The starting design was an antibody Fv, modelled against a sensory transduction regulator from Streptococcus. Its heavy chain (HC) and light chain (LC) sat on a surface made mostly of loops, with parts of the neighbouring helices and strands.

Target sequence: MDQINEKFQQFLSGKNFVLKKQGTDHSWIYQGKLQITEFHMVDFAIQLDKEDKEAIYQIVFTNIAYCRNLKEYSEWVTLINELNVEQAGSYYFCIDNDGKVFLRHIGIVKDDLEQLFRILTSAGEVIRQASQKIEHQFGVTVIL

Starting design: VH: QVQLQESGPGLVKPSETLSLTCTVSGFSVSKLLWHWVRQAPGKGLEWLGVIFWRGKALYNTPFTSRLTISVDTSKNQFSLKLSSVTAADTAVYYCARLVTIHDQHWGQGTLVTVSS VL: EIVLTQSPDFQSVTPKEKVTITCRASQSVRNNLHWYQQKPDQSPKLLIKHADELESGIPSRFSGSGSGTDFTLTINSLEAEDAATYYCQQFYSYPFTFGQGTKLEIK

Predicted complex (target, then binder):
Amino acid sequence: MDQINEKFQQFLSGKNFVLKKQGTDHSWIYQGKLQITEFHMVDFAIQLDKEDKEAIYQIVFTNIAYCRNLKEYSEWVTLINELNVEQAGSYYFCIDNDGKVFLRHIGIVKDDLEQLFRILTSAGEVIRQASQKIEHQFGVTVIL
Amino acid sequence: QVQLQESGPGLVKPSETLSLTCTVSGFSVSKLLWHWVRQAPGKGLEWLGVIFWRGKALYNTPFTSRLTISVDTSKNQFSLKLSSVTAADTAVYYCARLVTIHDQHWGQGTLVTVSS
Amino acid sequence: EIVLTQSPDFQSVTPKEKVTITCRASQSVRNNLHWYQQKPDQSPKLLIKHADELESGIPSRFSGSGSGTDFTLTINSLEAEDAATYYCQQFYSYPFTFGQGTKLEIK
């Protein structure tokens, strides 16, 4: 019923990559942190559907940036679109109605857990580059 | 309600180390950014530095060699140490939370006099 | 480092008059600028956030305007209790910096 999550948990154990985990009716959720710079750490969550052969998963990265002045929201949306065109790769940046910026990736996994792991760990450079552009345009945005 | 209170010696001898503590109540010191600001008598406000929730600090350029800001999560406090003080370091010292997602909070300030 | 220059350094003002204080940044800070009021022996008090947003509990006679490099604090119909020193502060980039202050006195 859930061979993919069992294999993923064994894979993470083999990497000594410890994540907080919680089962739900339809998926497992794995939570951790990714250090971007000396002064910037983001949170992430992986939701991996319970399946035997092929599962949908998503990874969400939060605490990336924050639009503090909502009068600037349209300028932020413009920059987010530019980042998605030029720098986001297989991820996409989003900004919510409260001005919080997050990054998301949705995919399908069969047996290549190494690729899933690379998608998780490669997000750091994508976020680092985006954060530099955001701060260049809007100033200091990491305040949580 | 978040409150900040500075404490430490009011008198420090030249060449010694000025040491102050800010006690935070109503919020965890480990979850936000915490600042130190000072004001010499009759002068303007001067930003000294900030400590991030992971214990890493960023200092104003003139102070990088003399200033240390640290956090003690077990006491819910953050601290300032300024080495090799002179009379120019006589000031009221404020601890503060300056970032605007949340309400700003300032301590009452504490005067530190550098004198023989 | 971003330098904030206030003008004037000092002003003596008659009650009920309009007061204007300026703050000029050495480079753009967009709207990442606060205004503070400080009375003798007190901590600074936030008046205006993000250049033009009045802080809760501050009288409506205070207002702020500007963006980029040029900012203005306005006090309409000055009250005696407004005698204080006023500071601008940028939070666009570290190190955070303050203007040198503007002292208002009441005639």

All structures and binding effects here were computed and would need confirming by experiment. Numbering is sequential along each chain, not by an antibody scheme, and residues without an HC or LC label belong to the target.

The HC side was largely hydrophobic. In CDR-H2, HC Phe52 lay against Phe39, HC Trp53 against Leu144 and HC Arg54 against Met41, while HC Lys56 formed a salt bridge with Glu38. The LC side was more polar: LC Arg30 paired with Glu72 and Glu75, LC Asp52 paired with Lys71, and LC Tyr92 lay along the stretch from His136 to Val140. Each design was made from, and compared with, the best one so far, called the parent.

Design 1, LC F91D: the predicted effect was favorable for binding. In CDR-L3, LC Phe91 had only rested against Arg68. The aspartate formed a salt bridge with that arginine and added a backbone hydrogen bond. Matching the positive charge probably outweighed the lost ring, even though HC Trp53 also left Leu144. The substitution was carried forward.

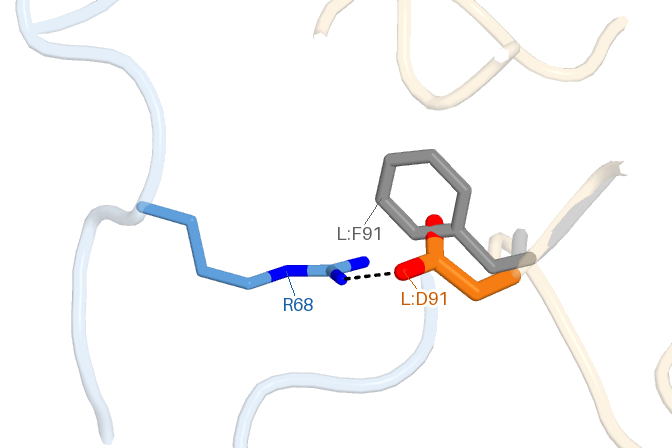
LC F91D beside Arg68, with the old side chain in gray, the new one in orange and the target in blue. Each close-up shows one of several predicted models, with close polar atoms joined by dashes; a bond that most other predictions lack is treated as absent in the text.

For design 2, carrying HC I101G, the computed association with the target was about on par with the parent's. In CDR-H3, HC Ile101 had packed against Tyr66, Arg68 and Ile143, whereas glycine only grazed Tyr66. The contacts did not explain why removing the side chain cost so little. The parent was retained.

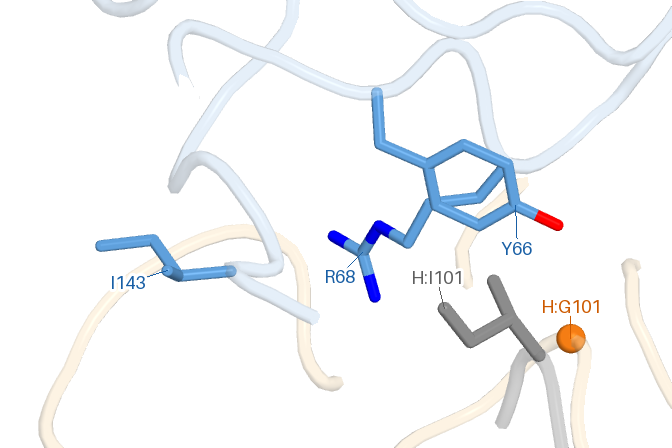
HC I101G with target Tyr66, Arg68 and Ile143.

Design 3, the HC W53D and LC Y92N variant, was seemingly no different as a binder when modelled in the complex. HC Trp53 had leaned on Met41, and the aspartate merely brushed Asn63. LC Asn92 kept the main-chain hydrogen bond with Val140 but lost the tyrosine's packing on Phe138 and Gly139 and its hydrogen bonds to the backbone of His136 and Gln137.

LC Arg30 left its glutamate partners for His136 and Gln137, and LC Asn31 gained a hydrogen bond to Glu72. This rearrangement may have made up for the missing rings. Neither substitution was kept.

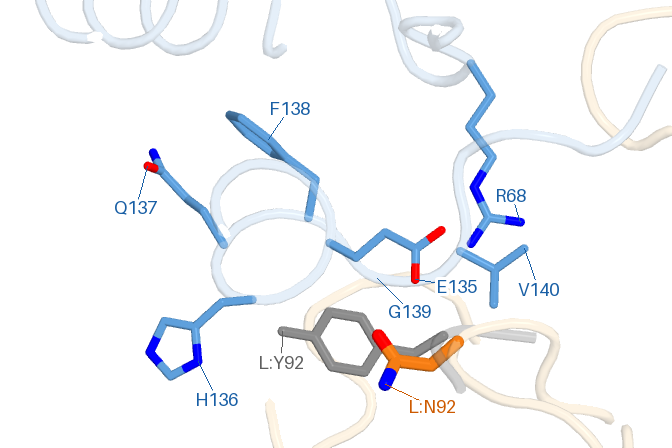
LC Y92N with target Arg68 and the stretch from Glu135 to Val140.

Design 4, bearing HC K56L/H102Y, was predicted to engage the target far less tightly than the parent. HC Leu56 still packed against Glu38 and Phe39 but had no charge for the salt bridge. In CDR-H3, HC His102 had scarcely reached Leu144, and the tyrosine found no lasting contact. Removal of the lysine looked the likelier cause, although the pair did not isolate it. Both were dropped.

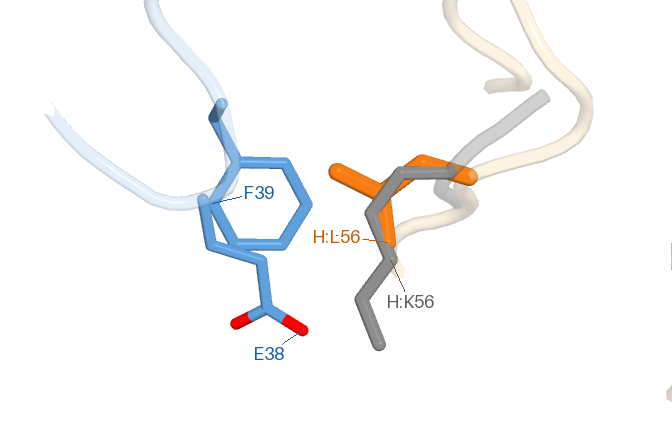
HC K56L with target Glu38 and Phe39.

After HC R54I and LC N31Y, design 5 showed a gain in predicted affinity over the parent. HC Arg54 had lain against Met41, while the isoleucine settled on Phe39, a suitable partner for a nonpolar side chain. In CDR-L1, LC Tyr31 gave up the asparagine's hydrogen bond to Asn69 but spread its packing from that residue to Lys71 and Glu72. Either change could have supplied the gain, and both went into the new parent.

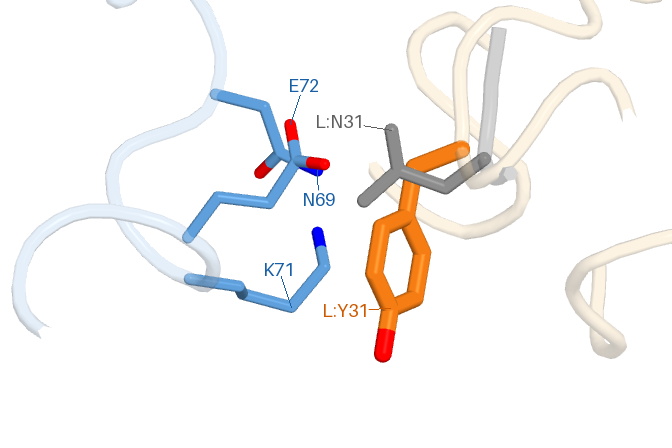
LC N31Y with target Asn69, Lys71 and Glu72.

Carrying HC K56W and LC Y92N, the modelled complex of design 6 appeared far less stable than the parent's. The substitutions removed the lysine that paired with Glu38 and the tyrosine that covered Phe138 and Gly139. The antibody could not be placed reliably on the target, so no new contacts could be described, nor the loss divided between the two changes. The parent stood.

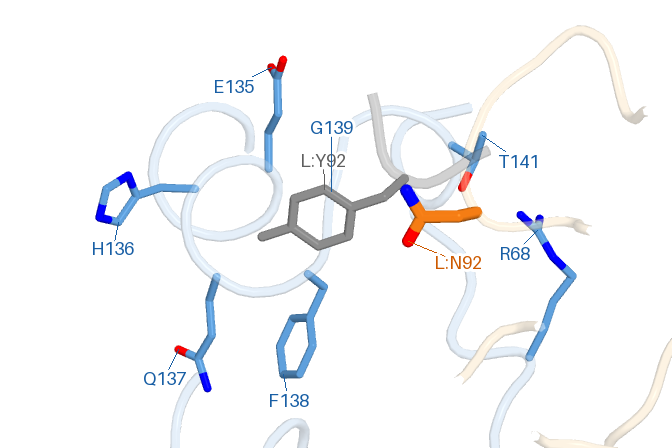
LC Y92N with target Arg68, Glu135 through Gly139, and Thr141.

Design 7, LC Y92D: the computed effect was unfavorable for binding. Of the tyrosine's contacts, only the main-chain hydrogen bond with Val140 survived. LC Arg30 again abandoned Glu72 and Glu75, bonding to the backbone of His136 and Gln137, and LC Asn32 gained a hydrogen bond to Arg68. Similarly sized asparagine had been tolerated in design 3, which suggested that negative charge was part of the problem, though the backgrounds differed. The substitution was discarded.

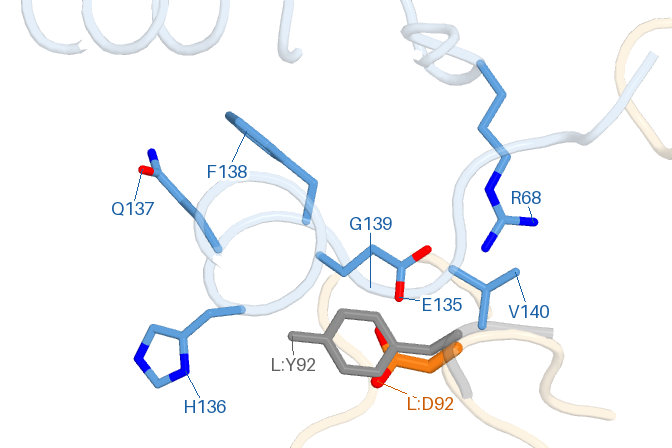
LC Y92D with target Arg68 and Glu135 through Val140.

For design 8, carrying LC Y92E, the predicted association was strongly disfavored relative to the parent's. No dependable binding arrangement emerged to show what replaced the tyrosine's contacts. Together with the aspartate result, this implied that an acid was a poor match for a site offering backbone groups and the Phe138 ring. LC Tyr92 stayed.

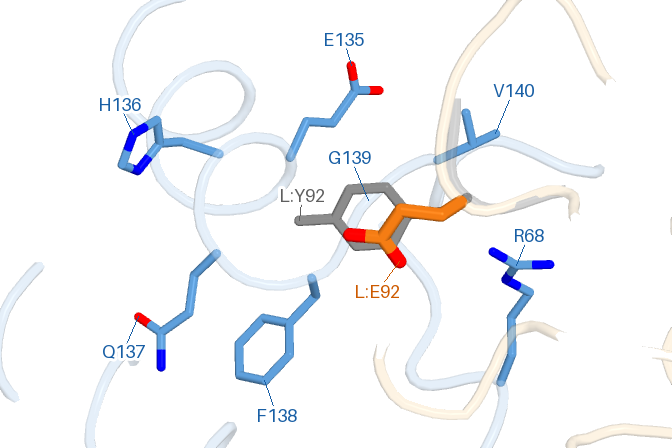
LC Y92E with target Arg68 and the Glu135 to Val140 segment.

Design 9, the HC F52Y variant, seemed neither stronger nor weaker than the parent in the modelled complex. Tyrosine rested on Phe39 as phenylalanine had, and its hydroxyl added no bond to the target. Elsewhere, HC Ile54 left Phe39, LC Tyr92 lost its hydrogen bond to the Gln137 backbone, and HC Lys56 lost its salt bridge, all without evident cost. The substitution was not adopted.

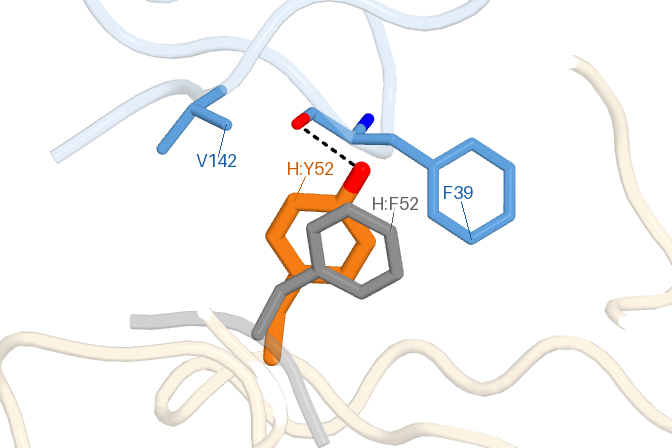
HC F52Y with target Phe39 and Val142.

Design 10, bearing HC K56W alone, was computed to engage the target far less tightly than the parent. Tryptophan preserved the packing on Glu38 and Phe39 but not the salt bridge, and HC Ile54 came away from Phe39. This substitution could therefore have accounted for much of the loss in design 6. Yet the same contacts had vanished harmlessly in design 9, so the bridge alone was not the explanation. A slender, positively charged chain near Glu38 may have mattered even without close pairing. The lysine was retained.

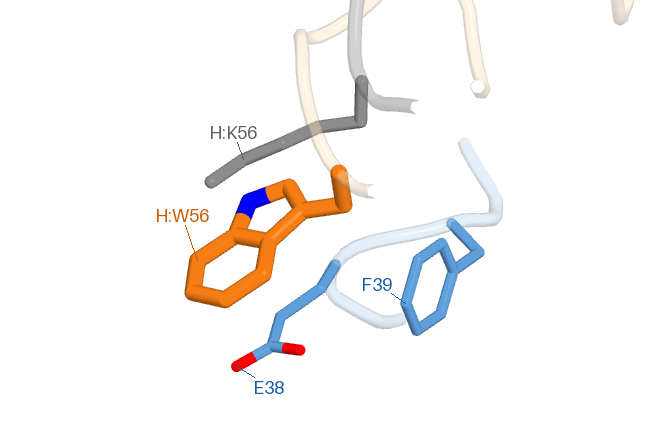
HC K56W with target Glu38 and Phe39.

After HC F52W/T100Y, design 11 showed rough parity with the parent in predicted affinity. HC Trp52 kept the packing on Phe39, hydrogen-bonded to its backbone and reached Leu144. In CDR-H3, HC Thr100 had only skimmed Arg68, while the tyrosine packed against it and formed a hydrogen bond. HC Ile54 again lost Phe39, but it was unclear why the added contacts brought no benefit. Neither substitution went forward.

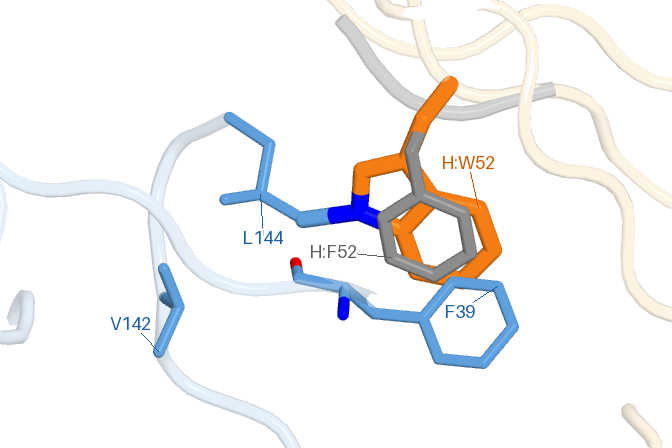
HC F52W with target Phe39, Val142 and Leu144.

Carrying HC L32D/V99H, the modelled complex of design 12 appeared more stable than the parent's. In CDR-H1, HC Leu32 had packed against Leu144, which the aspartate hardly reached. In CDR-H3, HC His99 traded the valine's glancing contact with Ile143 for an equally faint one with Val142. Elsewhere, LC His50 gained a backbone hydrogen bond to Lys71. The local contacts did not explain the improvement, which may have been indirect, and neither substitution could be credited alone. The pair was carried forward.

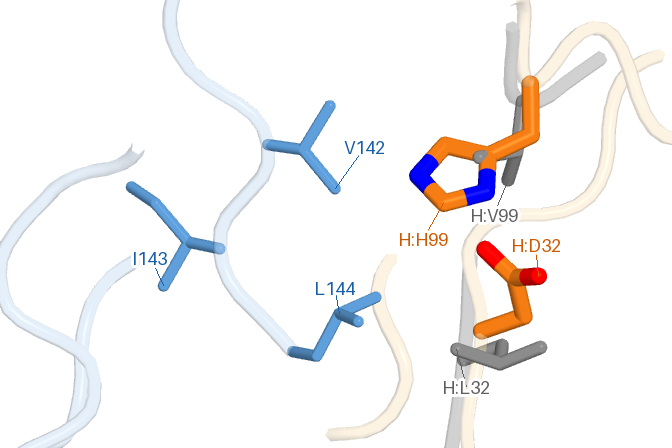
HC L32D/V99H with target Val142, Ile143 and Leu144.

Design 13, HC K56R and LC R30N: the expected effect was unfavorable for binding. HC Arg56 lay against Glu38 and Phe39 but, despite its charge, did not reproduce the salt bridge. In CDR-L1, LC Asn30 made hydrogen bonds to Glu72 and the Gln137 backbone in place of the arginine's salt bridges and packing on Phe138. HC Trp53 picked up Ile143, and HC Ile101 exchanged Arg68 for Leu144. Weaker charge pairing on both chains was a plausible cause. The parent was kept.

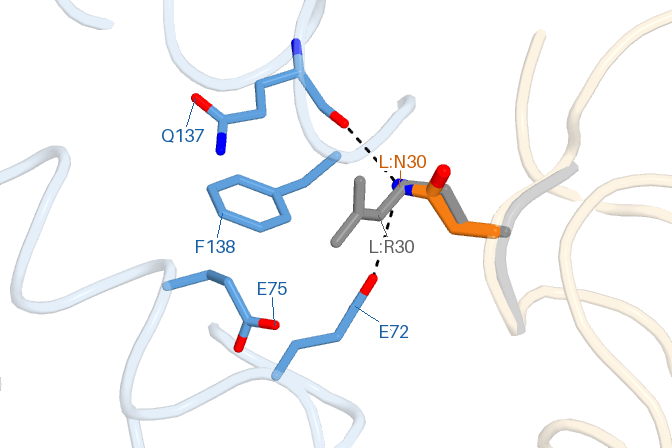
LC R30N with target Glu72, Glu75, Gln137 and Phe138.

For design 14, carrying LC R30S/S93M, the computed association was heavily disfavored relative to the parent's. LC Ser30 offered only a hydrogen bond to Glu72, where arginine had spanned Glu72, Glu75 and Phe138. In CDR-L3, LC Met93 stayed as marginal to Val140 as the serine had been. LC Asn32 gained a hydrogen bond to the Phe138 backbone, while LC Glu53 lost a salt bridge with Lys71. Losing the arginine's reach and charge seemed the likelier cause, but a cost from methionine was not excluded. Both were rejected.

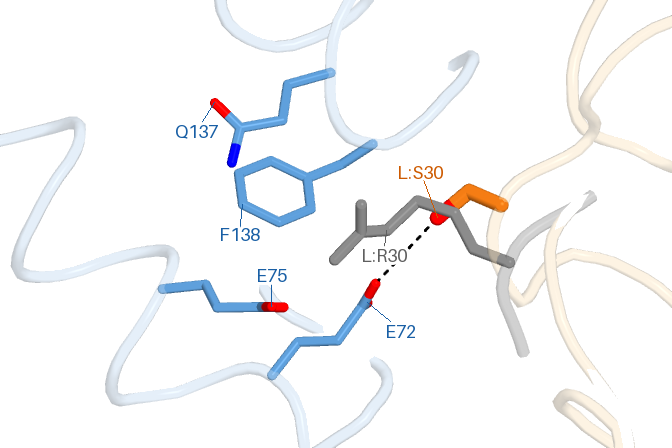
LC R30S with target Glu72, Glu75, Gln137 and Phe138.

Design 12 was the best overall, combining HC L32D/R54I/V99H with LC N31Y/F91D. It was predicted to bind far better than the starting design, and its interface was modelled with confidence.

Final design: VH: QVQLQESGPGLVKPSETLSLTCTVSGFSVSKDLWHWVRQAPGKGLEWLGVIFWIGKALYNTPFTSRLTISVDTSKNQFSLKLSSVTAADTAVYYCARLHTIHDQHWGQGTLVTVSS VL: EIVLTQSPDFQSVTPKEKVTITCRASQSVRYNLHWYQQKPDQSPKLLIKHADELESGIPSRFSGSGSGTDFTLTINSLEAEDAATYYCQQDYSYPFTFGQGTKLEIK

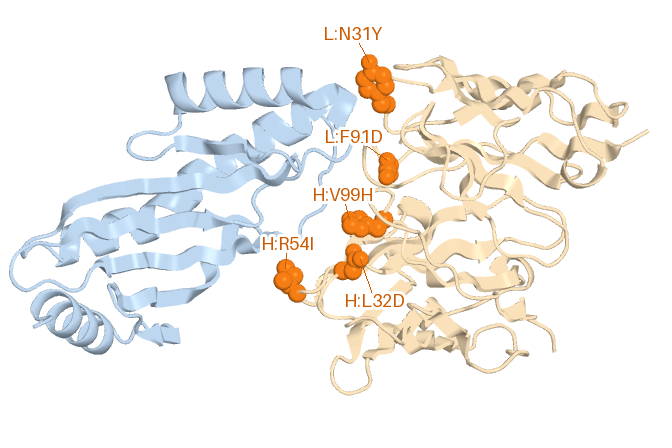
The whole final complex, with the target in pale blue, the binder in pale orange and the side chains that differ from the start as orange spheres.

Taken together, the predictions favored a binder that matched the target's charges locally. The clearest case was an acid at LC 91 facing Arg68, the only substitution that helped when made alone. The best design also set LC Asp52 and LC Glu53 against Lys71, LC Arg30 against Glu72 and Glu75, and HC Lys56 against Glu38. Around these pairs, it placed nonpolar CDR-H2 side chains over Phe39 and Met41, LC Tyr92 over Phe138 and Gly139, and LC Tyr31 across Asn69, Lys71 and Glu72. Support for LC Tyr31 and HC Ile54 came only as a pair, as it did for the polar HC Asp32 and HC His99 near the target's C-terminal end.

The predictions argued against an acid at LC 92 and against replacing HC Lys56, where tryptophan alone was very costly. Both designs lacking LC Arg30 also fell behind, though each carried another change. Larger aromatics at HC 52 and HC 100 offered no predicted advantage, so extra contacts alone were a poor guide to a better design.